# Antibody Fv mutations against Spherulin-3A

Spherulin-3A is a protein of the slime mould Physarum polycephalum. The site considered here is a set of strands rich in hydrophobic residues, together with nearby loops and the C-terminal tail.

Target sequence: MSVCKGVSGNPAKGEVFLYKHVNFQGDSWKVTGNVYDFRSVSGLNDVVSSVKVGPNTKAFIFKDDRFNGNFIRLEESSQVTDLTTRNLNDAISSIIVATFESA

Starting Fv: VH: EVQLVESGGGLVQPGGSLRLSCAASGFTFSKYAMNWVRQAPGKGLEWVGEIRSKANSYTTHYAESVKGRFTISRDDSKNSLYLQMNSLKTEDTAVYYCARNAYRNVLELLRFGSIDPWGQGTTVTVSS VL: DIVMTQTPLSLSVTPGQPASISCKSSQSLVNRFGEILLNWVLQKPGQSPQRLIYEVSKRASGVPDRFSGSGSGTDFTLKISRVEAEDVGVYYCMQGYGLPTFGQGTKLEIK

All structures here, and every gain, loss or tie, are computed estimates rather than measurements. Numbering is sequential along each chain, and antibody residues are labelled heavy or light. Each mutant is made from, and compared with, the best design so far.

## Heavy p.Asn105Ser

The heavy p.Asn105Ser change is predicted to be neutral for binding and is not kept. This CDR-H3 asparagine only grazes target residues 32–34 and 97–99, and serine makes no stable contact, so there is probably little to lose. Nearby, heavy Tyr103, Val106 and Leu110 gain packing while heavy Leu109 loses it.

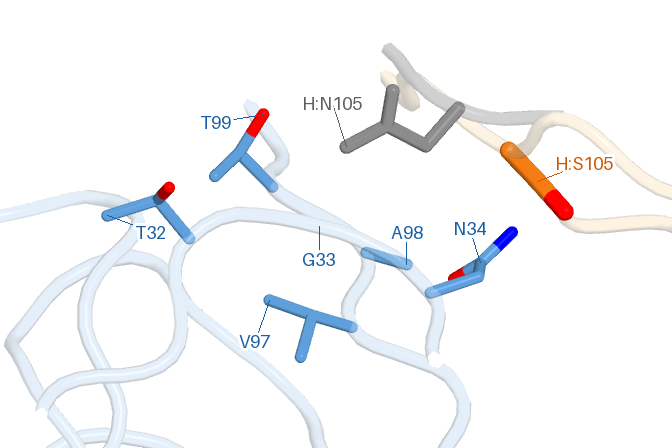
Heavy p.Asn105Ser near target Asn34 and Val97, with the old side chain gray, the new one orange and target residues blue. The close-ups each come from a single predicted structure, whose polar contacts are dashed; the text goes by what most predictions agree on, which may be fewer bonds.

## Heavy p.Ala102Leu

The sequence containing heavy p.Ala102Leu is predicted to bind more loosely. In CDR-H3, the alanine's backbone hydrogen-bonds to that of target Glu101. The mutant cannot be placed reliably, perhaps because leucine is too bulky where the backbones meet.

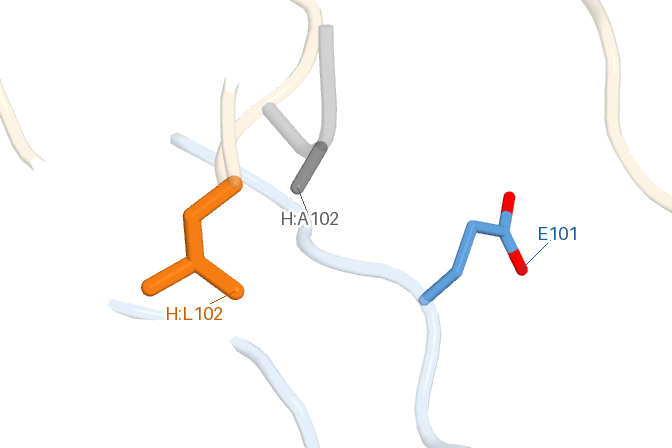
Heavy p.Ala102Leu beside target Glu101.

## Heavy p.Arg100Tyr

Against the best design so far, the predicted binding of heavy p.Arg100Tyr is worse. The arginine, at the base of CDR-H3, rests against target Glu101, whereas tyrosine yields no dependable complex. Losing a positive charge beside this acidic residue may be the cause.

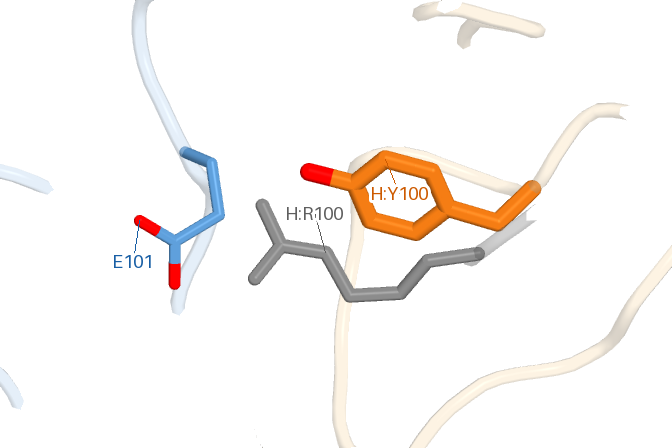
Heavy p.Arg100Tyr beside target Glu101.

## Heavy p.Ala102Thr

The heavy p.Ala102Thr change is neutral for modelled binding, so alanine stays. Threonine preserves the backbone bond to target Glu101, suggesting that a compact side chain fits. Heavy Tyr103 gains contacts with target Lys58 and Ala98, while heavy Leu109 and light Gly34 lose theirs.

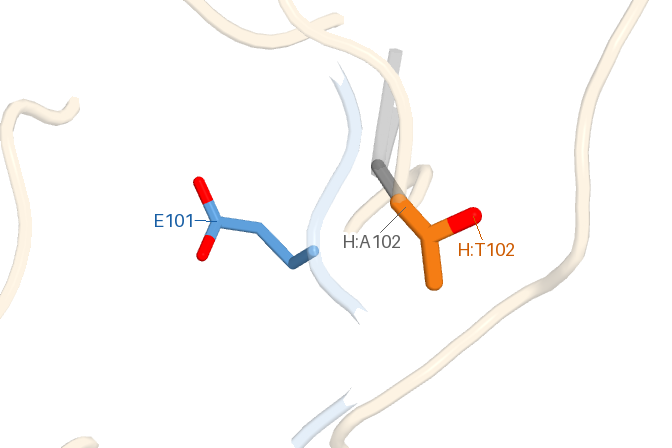
Heavy p.Ala102Thr beside target Glu101.

## Heavy p.Arg100Asn

The sequence containing heavy p.Arg100Asn is expected to bind more loosely. Like tyrosine, asparagine leaves the binding geometry uncertain. Since large and small neutral replacements both fare poorly, arginine's charge or reach toward target Glu101 probably matters.

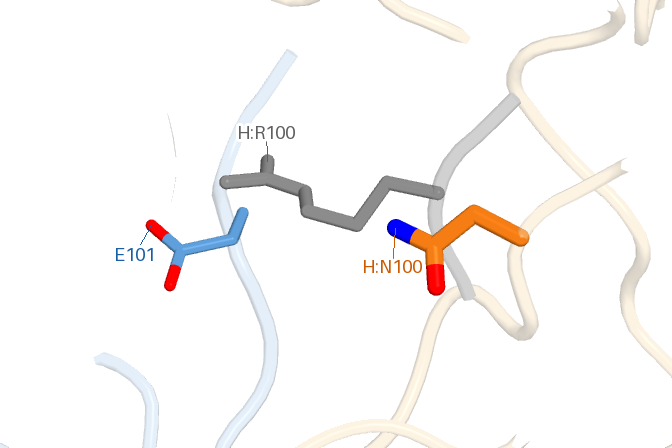
Heavy p.Arg100Asn beside target Glu101.

## Heavy p.Tyr103Leu

The heavy p.Tyr103Leu mutant is computed to bind worse than the best design so far. The CDR-H3 tyrosine lies against target Phe100, and no trustworthy arrangement emerges with leucine. A flat aromatic ring may supply packing that a branched aliphatic group cannot.

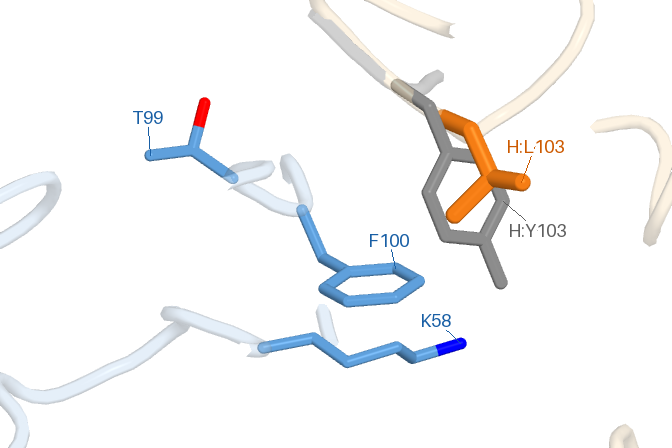
Heavy p.Tyr103Leu with target Lys58, Thr99 and Phe100.

## Heavy p.Ala102Tyr

The heavy p.Ala102Tyr change hurts predicted binding. Alanine allows backbone pairing with target Glu101, but tyrosine gives no reliable complex. As with leucine, crowding is a plausible reason.

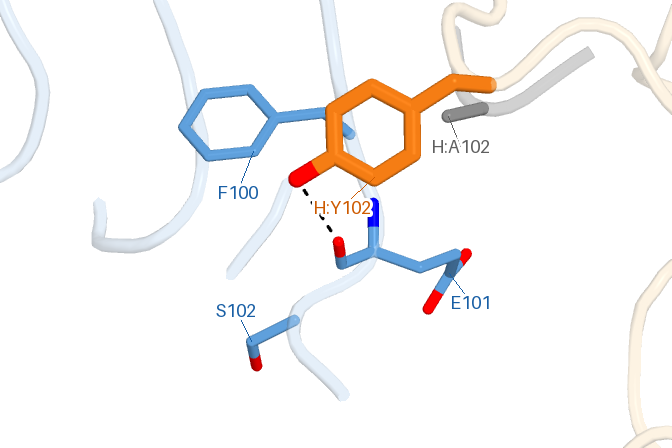
Heavy p.Ala102Tyr with target Phe100, Glu101 and Ser102.

## Heavy p.Ala102Pro

The sequence containing heavy p.Ala102Pro is predicted to bind slightly more tightly and becomes the best design so far. The backbone bond to target Glu101 persists, and heavy Arg104 loses its packing against target Thr99, so contacts do not explain the gain. Proline restricts backbone rotation and may steady the loop.

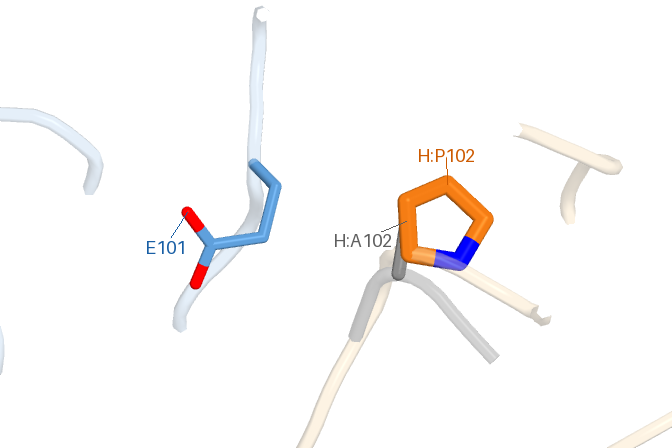
Heavy p.Ala102Pro beside target Glu101.

## Heavy p.Leu107Phe + light p.Gly34Asp

The heavy p.Leu107Phe + light p.Gly34Asp mutant is judged about equivalent in predicted binding, and neither mutation is kept. In CDR-H3, leucine lies against target Phe67 and Ile96, while phenylalanine finds no lasting contact. In CDR-L1, aspartate retains glycine's backbone hydrogen bond to target Arg73. Heavy Arg104 and Leu109 also lose interactions, and the contacts leave the tie unexplained.

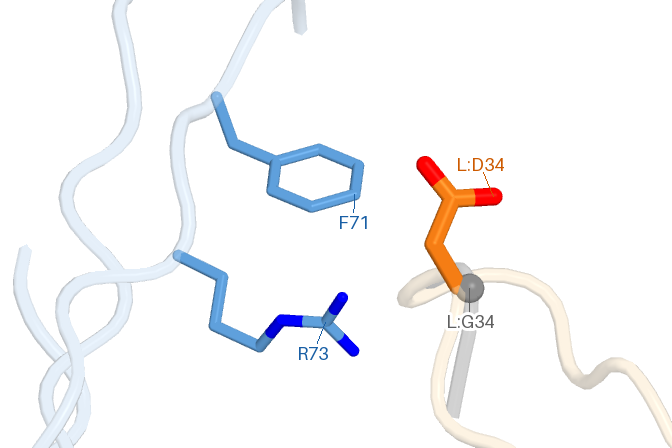
Light p.Gly34Asp with target Phe71 and Arg73.

## Heavy p.Pro102Leu + heavy p.Arg104Lys

The heavy p.Pro102Leu + heavy p.Arg104Lys change is predicted to hurt binding. The proline and arginine pair with the backbone of target Glu101 and Thr99, respectively, and the mutant cannot be positioned with confidence. Leucine was already unfavorable here alone, so lysine's effect is unknown.

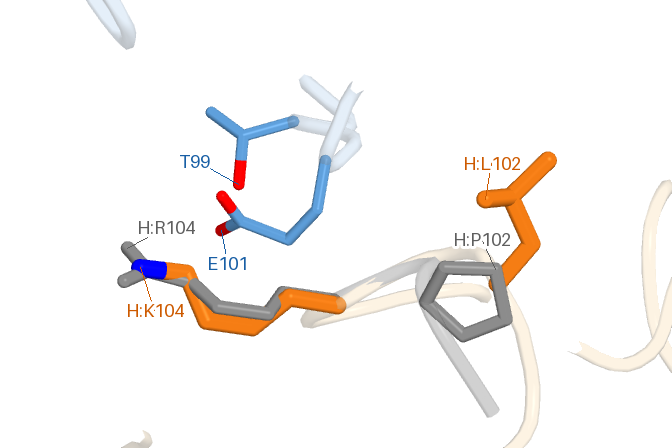
Heavy p.Pro102Leu + heavy p.Arg104Lys with target Thr99 and Glu101.

## Heavy p.Tyr103Trp + heavy p.Leu107Pro

The sequence containing heavy p.Tyr103Trp + heavy p.Leu107Pro is predicted to bind far more tightly, and both mutations are carried forward. Where tyrosine meets only target Phe100, tryptophan also covers target Lys58, Ala98 and Thr99. Proline keeps leucine's packing against target Phe67 and Ile96.

Elsewhere, the heavy Asn105 backbone gains a hydrogen bond to target Asn34, and heavy Phe112 reaches target Phe60, although heavy Leu109 leaves target Ile96. A broader ring and a stiffer loop may both contribute, but neither mutation is tested alone.

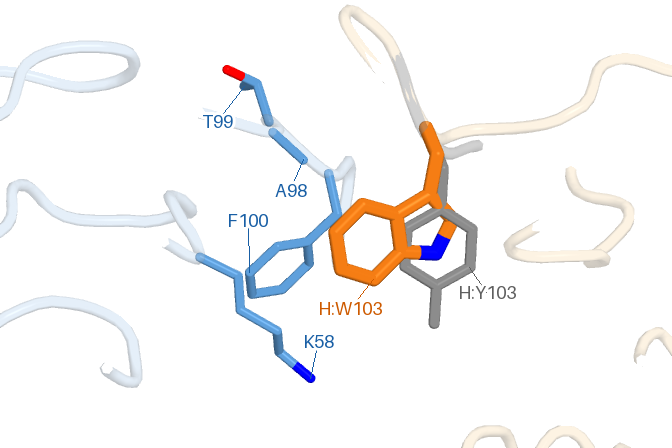
Heavy p.Tyr103Trp with target Lys58, Ala98, Thr99 and Phe100.

## Heavy p.Pro102Asn + light p.Phe33Leu

The heavy p.Pro102Asn + light p.Phe33Leu mutant roughly matches the best design so far in computed binding and is not kept. Asparagine retains the backbone pairing with target Glu101 and also hydrogen-bonds to that backbone through its side chain, while light Arg51 loses its bond there. In CDR-L1, leucine meets target Phe60, Phe62 and Phe71 as phenylalanine does, suggesting that this patch accepts aliphatic packing too.

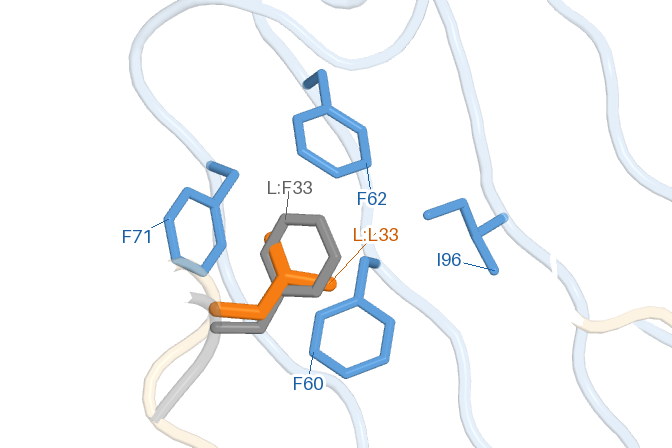
Light p.Phe33Leu with target Phe60, Phe62, Phe71 and Ile96.

## Light p.Ala60Ser

The light p.Ala60Ser change probably hurts predicted binding, so alanine stays. Either residue at this CDR-L2 position only brushes target Ser102. Among other shifts, light Arg51 loses its hydrogen bond to the target Glu101 backbone. The previous mutant tolerates that loss, however, so the cause is unclear.

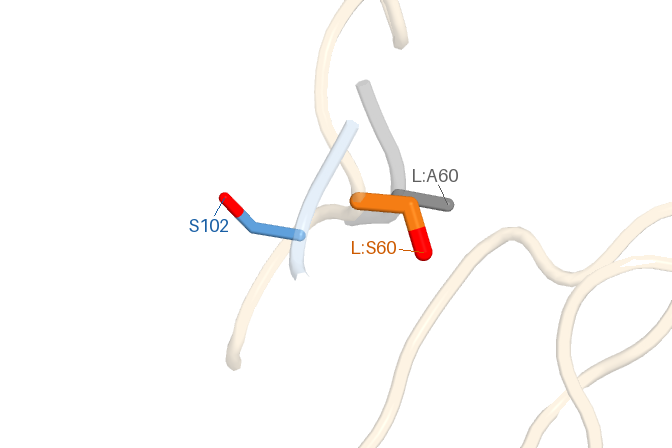
Light p.Ala60Ser beside target Ser102.

## Light p.Glu35Leu

The sequence containing light p.Glu35Leu is predicted to bind more tightly and is kept. The CDR-L1 glutamate forms salt bridges with target Lys58 and Arg73 but sits near the like charge of target Glu75. Leucine gives up those bridges while still resting against target Lys58, Phe60 and Arg73.

Relief of repulsion and a better match to the nonpolar ring may outweigh the lost ion pairs. In addition, heavy Asn105 gains a hydrogen bond to the target Val97 backbone, and light Lys58 a salt bridge with target Glu76.

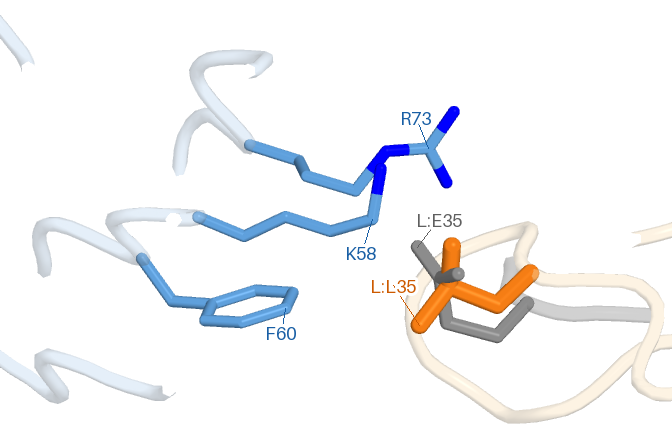
Light p.Glu35Leu with target Lys58, Phe60 and Arg73.

## Heavy p.Ala102Pro + p.Tyr103Trp + p.Leu107Pro + light p.Glu35Leu

These four mutations make the best design overall. It is predicted to bind far better than the starting Fv, with a confidently modelled interface.

Final sequence: VH: EVQLVESGGGLVQPGGSLRLSCAASGFTFSKYAMNWVRQAPGKGLEWVGEIRSKANSYTTHYAESVKGRFTISRDDSKNSLYLQMNSLKTEDTAVYYCARNPWRNVPELLRFGSIDPWGQGTTVTVSS VL: DIVMTQTPLSLSVTPGQPASISCKSSQSLVNRFGLILLNWVLQKPGQSPQRLIYEVSKRASGVPDRFSGSGSGTDFTLKISRVEAEDVGVYYCMQGYGLPTFGQGTKLEIK

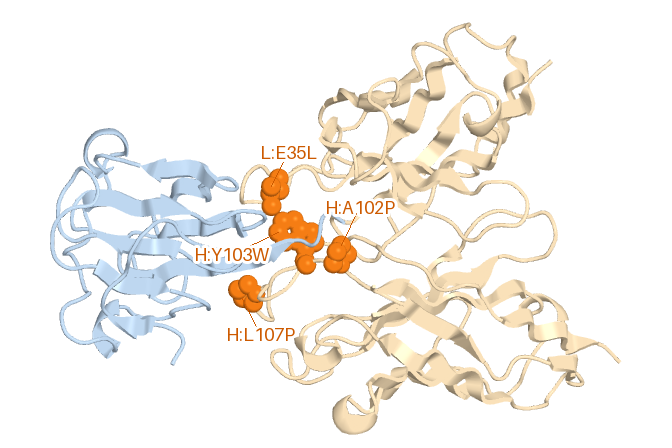
The final complex, with the target pale blue, the antibody pale orange and the mutated side chains as orange spheres.

## What the target wants

The predictions favor a CDR-H3 whose positions 102 and 104 pair with the backbone of target Glu101 and Thr99. They prefer arginine at heavy 100 and a compact residue at heavy 102, with proline slightly ahead of alanine. Heavy 103 suits an aromatic ring against target Phe100, and does best as tryptophan combined with proline at heavy 107.

In CDR-L1, the models favor hydrophobic side chains over the target's phenylalanine patch: phenylalanine or apparently leucine at light 33, and leucine rather than glutamate at light 35. They argue against tyrosine or asparagine at heavy 100, leucine or tyrosine at heavy 102, leucine at heavy 103 and, less certainly, serine at light 60.